# Side-chain edits in a minibinder against an SCP2 domain-containing protein

The target is an SCP2 domain-containing protein from Micromonosporaceae.

Target sequence: MTDTERPEALAPATEAGLRSGERAAVRAALADLTRAQLVAWLRTPAGAEVLHDAFRRMPDFFVRNLLGEETVARWRVRRPPAEPIEYDLALGPHGCEVRPVAADRPAAVTLVFDSAAFVEMASGARRGVDLMLHGQLRVQGDVQLAMRMERMFGLDGDGPR

Starting binder sequence: MRRERIRRFFREVVALLQARAAAGESTTAEAQVEALQRRWPGLPDGIAQMALYYYAKVASQPGDEEGQRRIEEEFVDVVDRLLDEQ

Predicted structure:
Amino acid sequence: MTDTERPEALAPATEAGLRSGERAAVRAALADLTRAQLVAWLRTPAGAEVLHDAFRRMPDFFVRNLLGEETVARWRVRRPPAEPIEYDLALGPHGCEVRPVAADRPAAVTLVFDSAAFVEMASGARRGVDLMLHGQLRVQGDVQLAMRMERMFGLDGDGPR
Amino acid sequence: MRRERIRRFFREVVALLQARAAAGESTTAEAQVEALQRRWPGLPDGIAQMALYYYAKVASQPGDEEGQRRIEEEFVDVVDRLLDEQ
């Protein structure tokens, strides 16, 4: 038996920050964690709840529309060996809607994240280009849509505070 | 000298992807990354993805030379910093 197989546990205040749904609070919580601690926690049922809640809150962060018609972007968060968490985001003139993945139709773009990268980008702690450089985010399909989504969710440095 | 080489690389990326688009070639991320890696064998996937993302930013600002130059300099800064961290 080895001690290195214990599940990751977080300080209660750090976990509360990650659960808060507030970008600044999430960024503060991230400052208290190593990347390895965050990845290990995001595999757990508690981490999965935070990821699902983050997706449910994404319409609240949709600060501007840049699309002429509704377009679907697929977001996939890998958590090996746990199953990935994924959603389709329908984006357009009427806002942002979160949907289950429609397996029988491809999205216009698919964003594939490792788990920590998703939290880092959604909170504004890291830019998408830095994540791409390190292989922590991969774009499939329409790169122009991916680029516009950064602006649409206020993650390009010109968005809300 | 290094920054100028990075800048030249990016300008070649833009030229290649613009030519492909004008010829009606696929503009999916997969096809464009493949084209970059065919032109530069051994180009790491992460750098290809990042270059493609910056190309997308340039392509979104036709006729705005100042904005396009700013985007180019951001690309140069990011790559130059990466190389310093190695």

Every structure and binding outcome described here is computed rather than measured.

## I47M and L52V

The first mutant combines I47M and L52V in the binder's third helix, and predicted affinity rises. Met47 rests against target Leu133, which isoleucine only grazes, while the smaller Val52 still meets target Val143. Binder Tyr53 and Ala56 gain contacts with target Ala146 and Val143, respectively. The helix seems to fit this nonpolar surface better, although neither edit can be credited alone. This mutant becomes the incumbent, the design on which further edits are made.

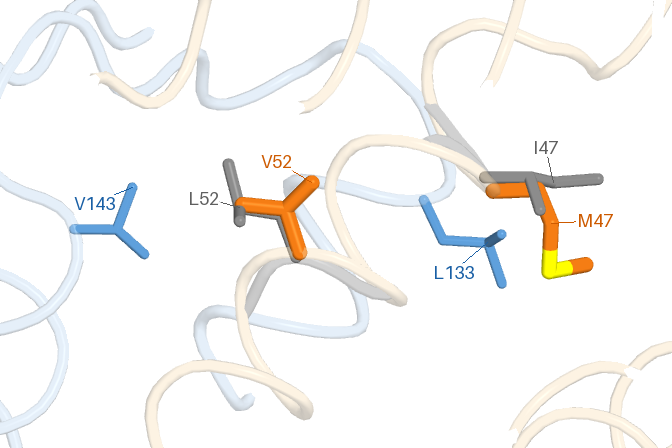
I47M and L52V beside target Leu133 and Val143, with old side chains gray, new ones orange and target residues blue. Here and below, any dashes link polar atoms that lie close in one sampled model; some don't hold up in repeat predictions, and the text doesn't count them.

## E30D and V79I

Pairing E30D in helix 2 with V79I in helix 4 brings a predicted setback. Binder Glu30 hydrogen-bonds to the backbone of target Gly141. Aspartate, one methylene shorter, instead forms a salt bridge with target Arg138, apparently a poor exchange. Binder position 79 has no stable target contact with either side chain. Neither edit is kept.

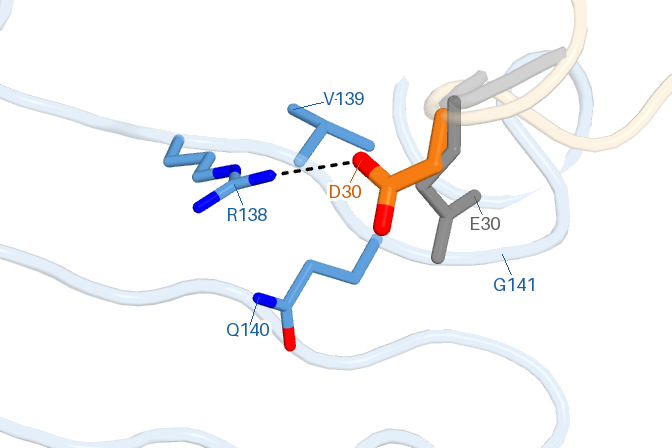
E30D with target Arg138, Val139, Gln140 and Gly141.

## Q32W and Q49Y

Computed against the incumbent, Q32W in helix 2 with Q49Y in helix 3 is strongly negative for binding. In the incumbent, Gln49 lies against target Arg138 and hydrogen-bonds to the backbone of target Val139, while Gln32 just brushes target Val143. The mutant cannot be placed reliably on the target. The bulky rings may obstruct the fit, but there are no dependable contacts to confirm this.

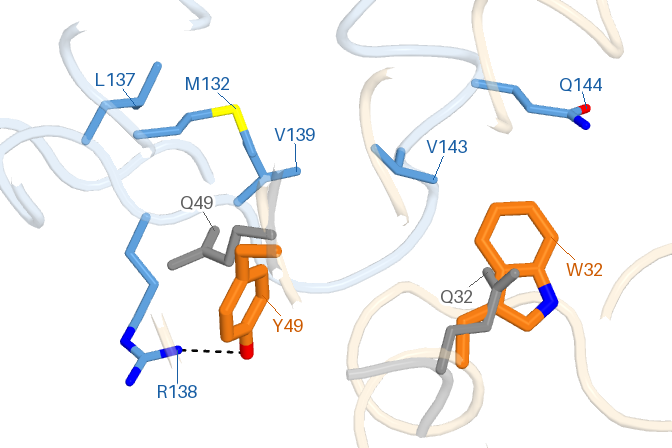
Q32W and Q49Y with target Met132, Leu137, Arg138, Val139, Val143 and Gln144.

## T27Q and Y54F

With T27Q in a loop and Y54F in helix 3, the modelled grip is about as tight as before. Binder residue 27 remains at the fringe of target Gly141, and Phe54 covers target Val129 as tyrosine does. The ring therefore seems sufficient without its hydroxyl. The incumbent stays.

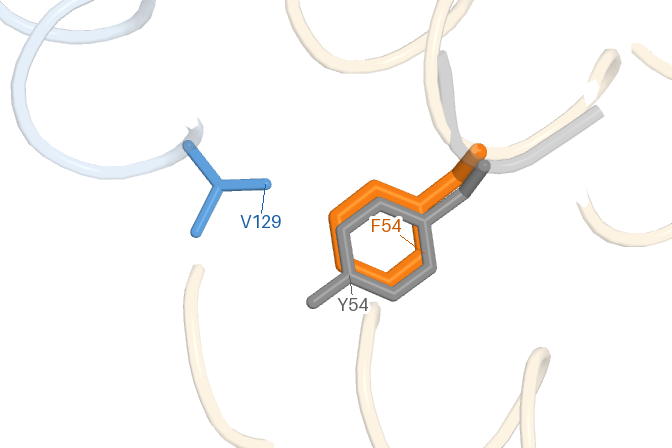
Y54F beside target Val129.

## M50V

The affinity of the M50V mutant is estimated to be higher than the incumbent's. From helix 3, Met50 reaches target Val129, whereas Val50 sits against target Met132 and Leu133. A compact, branched side chain plausibly suits this hydrophobic patch, and it has less flexibility to lose on binding. The edit is made alone, so the gain belongs to it, and Val50 is carried forward.

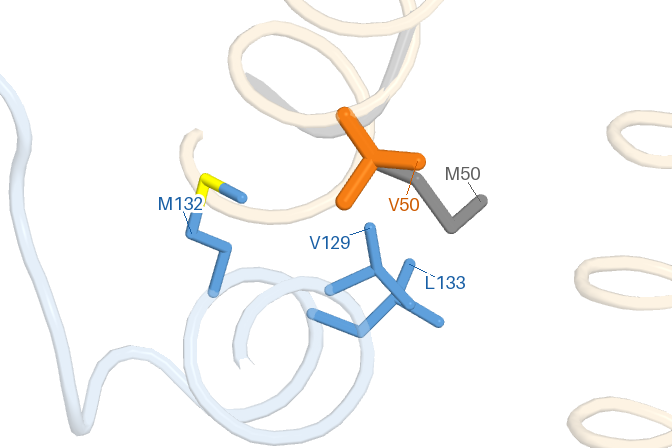
M50V with target Val129, Met132 and Leu133.

## A56T

The A56T mutant is predicted to engage the target about as strongly as the incumbent does. Ala56, in helix 3, touches target Val143 and makes a backbone hydrogen bond to target Gln144. Threonine touches both, plus target Met147, but lacks that bond, and binder Tyr53 loses contact with target Val129 and Ala146. The gains and losses appear to cancel, and Ala56 stays.

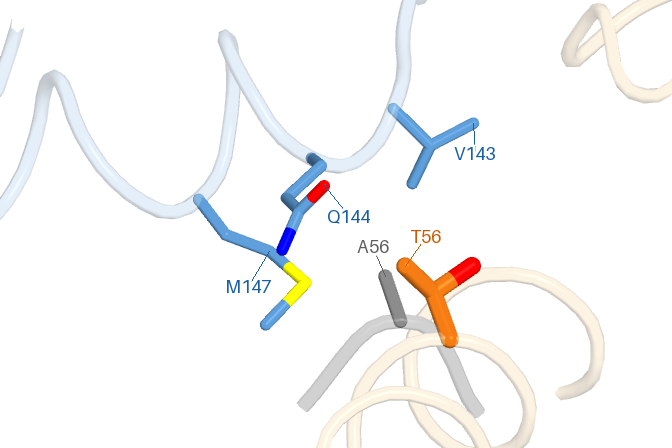
A56T with target Val143, Gln144 and Met147.

## A29S and L82H

A29S in helix 2 and L82H in helix 4 together give a gain in predicted affinity. Ser29 preserves the backbone-to-backbone hydrogen bond with target Gly141, adds a bond to the backbone of target Val139, and touches target Gln140. His82 keeps leucine's contact with target Leu133 and also reaches target His134.

A small hydroxyl side chain suits an exposed strand backbone, but either edit could account for the gain, which comes despite a lost salt bridge between binder Asp45 and target Arg138. Both edits join the incumbent.

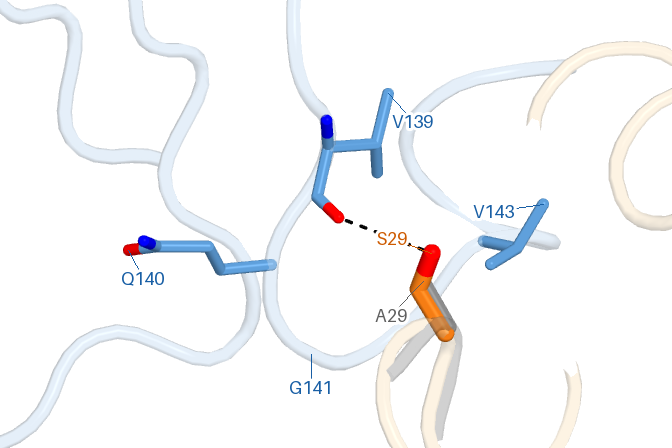
A29S with target Val139, Gln140, Gly141 and Val143.

## T27I and Q49R

For T27I with Q49R, the prediction is a large setback. Arg49 retains the hydrogen bond to the backbone of target Val139, but gives up glutamine's packing against target Met132 and Val139 and brings a positive charge near target Arg138. Repulsion and poorer fit are both plausible causes. In the binder's loop, Ile27 makes no lasting contact and Thr28 leaves target Gly141. Both edits are dropped.

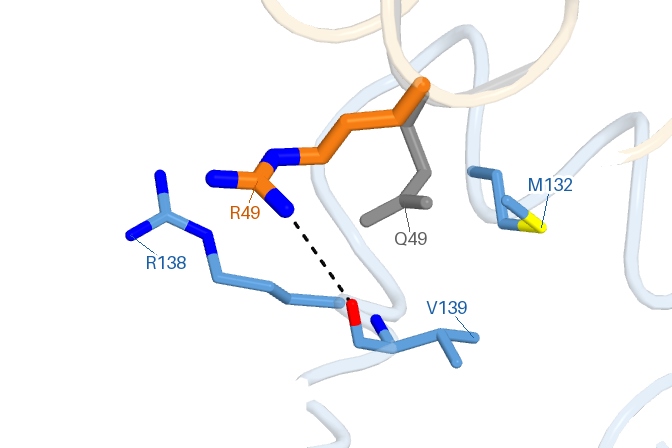
Q49R with target Met132, Arg138 and Val139.

## S29L and P44S

The computed effect of S29L with P44S is negative for binding. Leu29 keeps the main-chain bond to target Gly141 and lies against target Val139 and Val143, but its side chain cannot replace serine's hydrogen bond. Binder residue 44, in a loop, has no persistent target contact either way. Extra bulk beside the target strand may be the difficulty, and the incumbent stands.

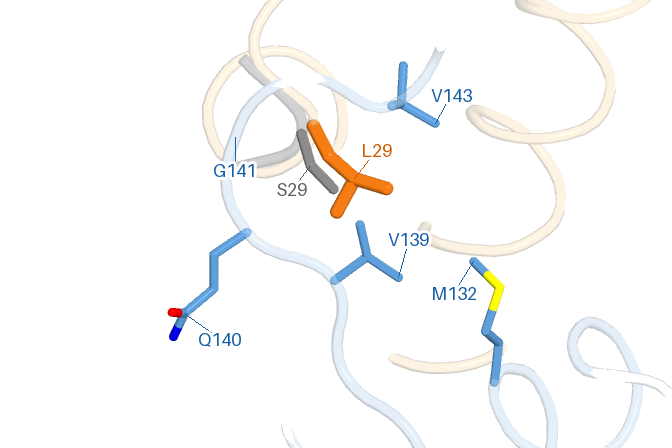
S29L with target Met132, Val139, Gln140, Gly141 and Val143.

## S60K

With S60K alone, the predicted grip is far looser than before. Ser60, in helix 3, rests on target Met147. Lysine lies against target Gln144 instead and places its charge near target Arg148 and Arg151, while binder Ala56 loses its bond to Gln144. Repulsion from these arginines is the likeliest explanation. Ser60 is retained.

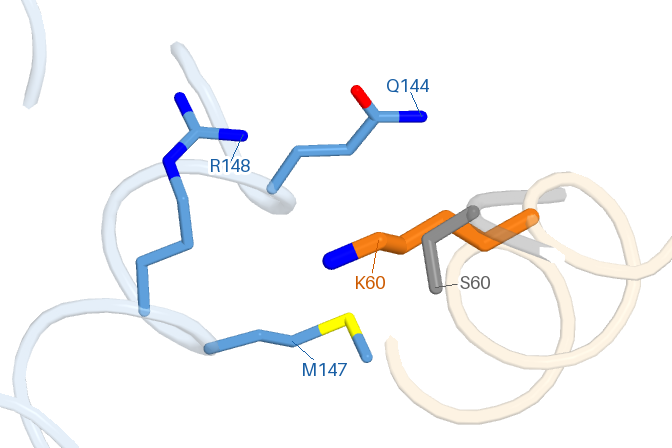
S60K with target Gln144, Met147 and Arg148.

## Y53E and H82W

The estimated affinity of the Y53E and H82W mutant is far below the incumbent's. From helix 3, Tyr53 spans target Val129, Met132, Ala146 and Met147 and hydrogen-bonds to target Glu150. Glutamate keeps only the Met147 contact, and the binder shifts on the target. Trp82 adds a bond to the backbone of target Leu133, but this apparently cannot make up for removing a ring from a broad nonpolar patch. Neither edit is kept.

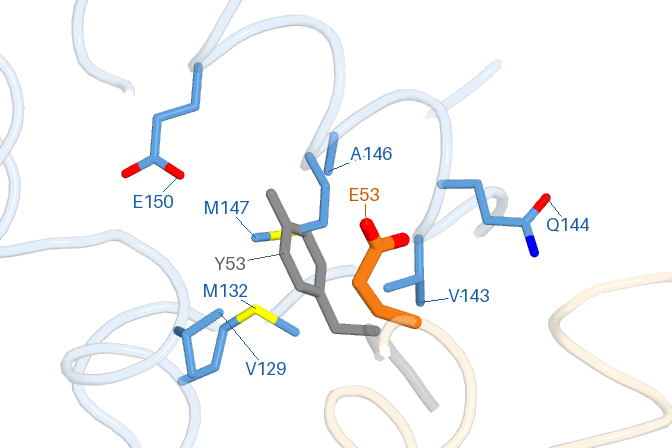
Y53E with target residues including Val129, Met132, Ala146, Met147 and Glu150.

## E30T and A59T

The mutant carrying E30T and A59T is expected to engage the target much less strongly than the incumbent. Thr30 only skims target Gly141, losing glutamate's hydrogen bond there and its contact with target Gln140. Binder Thr28 and Ser29 also lose packing nearby. In helix 3, Thr59 gives up alanine's faint contact with target Gln144. Insufficient reach at position 30 may contribute, and the incumbent remains.

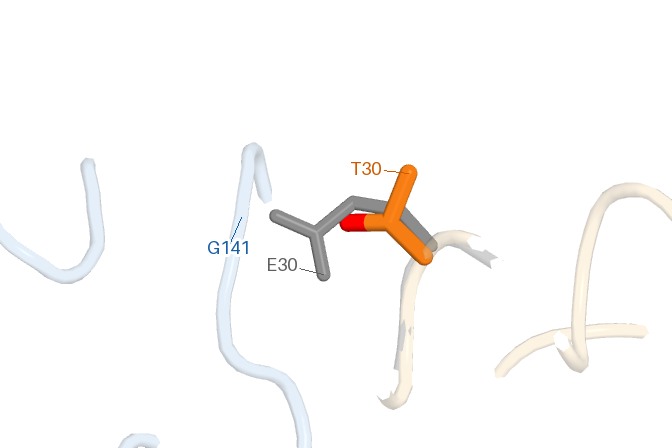
E30T near target Gly141, with the old binder laid onto the new pose.

## S29A and H82Y

S29A with H82Y leaves predicted affinity roughly at parity. Ala29 loses serine's hydrogen bond to target Val139 but keeps the main-chain bond to target Gly141. Tyr82 meets target Leu133 and His134, just as histidine does. Either the serine hydroxyl contributes little or tyrosine offsets its loss, and the paired edits cannot distinguish these cases. Ser29 and His82 stay.

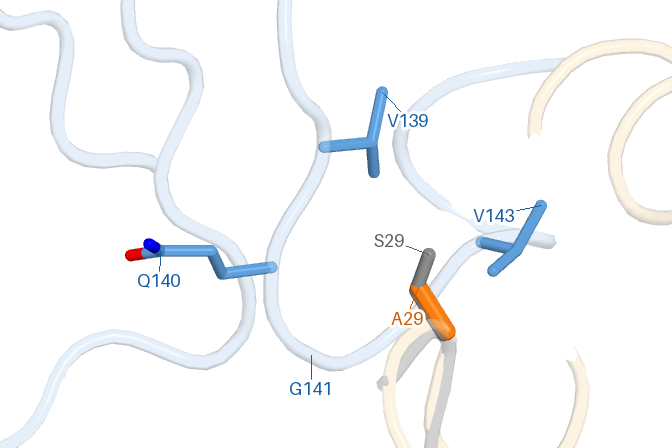
S29A with target Val139, Gln140, Gly141 and Val143.

## E30D and V78I

E30D combined with V78I is a predicted setback. Asp30 loses the bond to target Gly141 and scarcely reaches target Gln140. In helix 4, Ile78 preserves valine's contact with target Val129, although binder Glu85 now approaches the similarly charged target Asp130. Aspartate has now fared worse with two different partner edits, which suggests that shortening Glu30 is costly. The mutant is set aside.

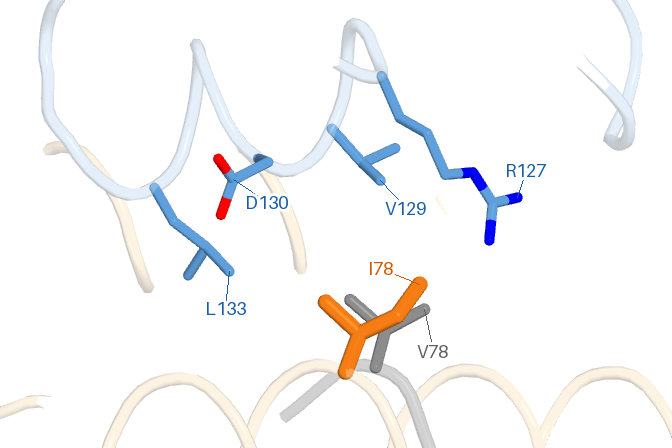
V78I with target Arg127, Val129, Asp130 and Leu133.

## Q49I

Computed against the incumbent, Q49I is strongly negative for binding. Isoleucine still touches target Met132, but loses both the packing and the hydrogen bond to target Val139. Binder Thr28, Ser29 and Ala56 lose interactions too. This single edit isolates the importance of Gln49, which is retained. Taken with the tyrosine and arginine mutants, it suggests that the site needs a slender, uncharged side chain able to hydrogen-bond.

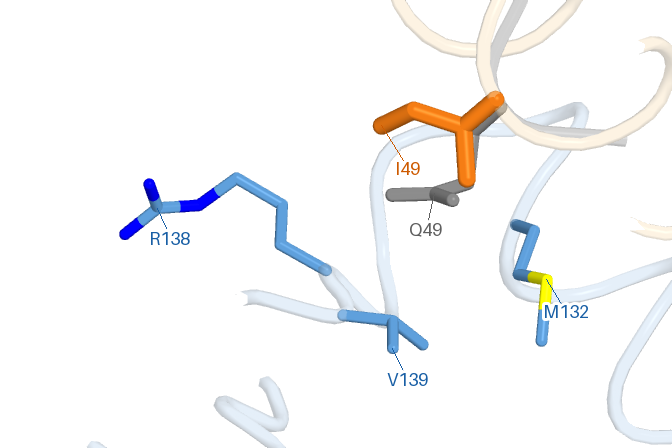
Q49I with target Met132, Arg138 and Val139.

## E30Q and Y53K

With E30Q and Y53K, the modelled grip is much looser than before. Lys53 reaches target Val129 and Met147 but misses Met132 and Ala146, and it forms no bond to target Glu150 despite their opposite charges. A flexible chain seems a poor substitute for the ring. Gln30 has glutamate's length yet holds no stable contact, so reach alone may not suffice there. Neither edit is carried forward.

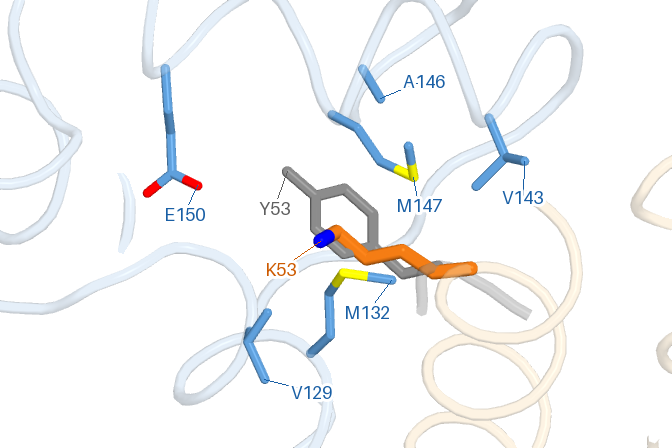
Y53K with target Val129, Met132, Val143, Ala146, Met147 and Glu150.

## M47I and V52A

The affinity of the M47I and V52A mutant is estimated to be close to the incumbent's. Ile47 and Ala52 make only glancing contact with target Leu133 and Val143, respectively, so the thinner packing does not explain the level result. The earlier gain at these positions may owe more to removing Leu52 than to adding Met47, though no mutant separates the two. The incumbent is unchanged.

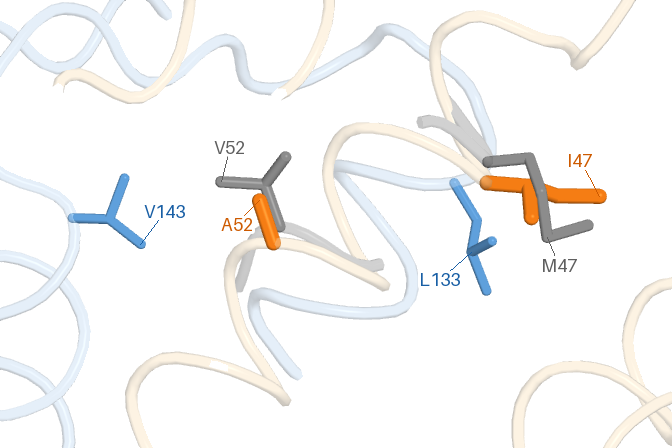
M47I and V52A beside target Leu133 and Val143.

## The resulting design and the target's preferences

The best design overall carries A29S, I47M, M50V, L52V and L82H. It is predicted to bind far better than the starting binder, and its interface is modelled with confidence.

Final binder sequence: MRRERIRRFFREVVALLQARAAAGESTTSEAQVEALQRRWPGLPDGMAQVAVYYYAKVASQPGDEEGQRRIEEEFVDVVDRHLDEQ

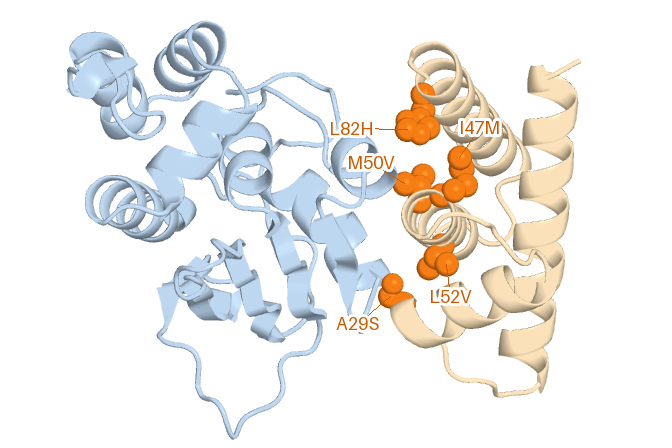
The final complex, with the target pale blue, the binder pale orange and side chains that differ from the start as orange spheres.

Along the target's strand and loop from Val139 to Gly141, the predictions favor hydrogen bonds to the backbone. Binder Gln49 has the clearest support, followed by Glu30, which is only ever changed alongside another residue. Binder position 29 does best with a small side chain, serine or alanine.

Against the target's helices, they favor well-fitted nonpolar packing: binder Tyr53 across the hydrophobic patch with its bond to target Glu150, a compact valine at 50, and probably something smaller than leucine at 52. Histidine or tyrosine at binder position 82 reaches both target Leu133 and His134, while binder positions 47, 54 and 56 tolerate the modest changes tried.

The predictions argue against positive charge at binder positions 49 and 60, which lie near target arginines. They also disfavor an aromatic or purely nonpolar residue at 49, a shorter side chain at 30, and a charged chain in place of the ring at 53.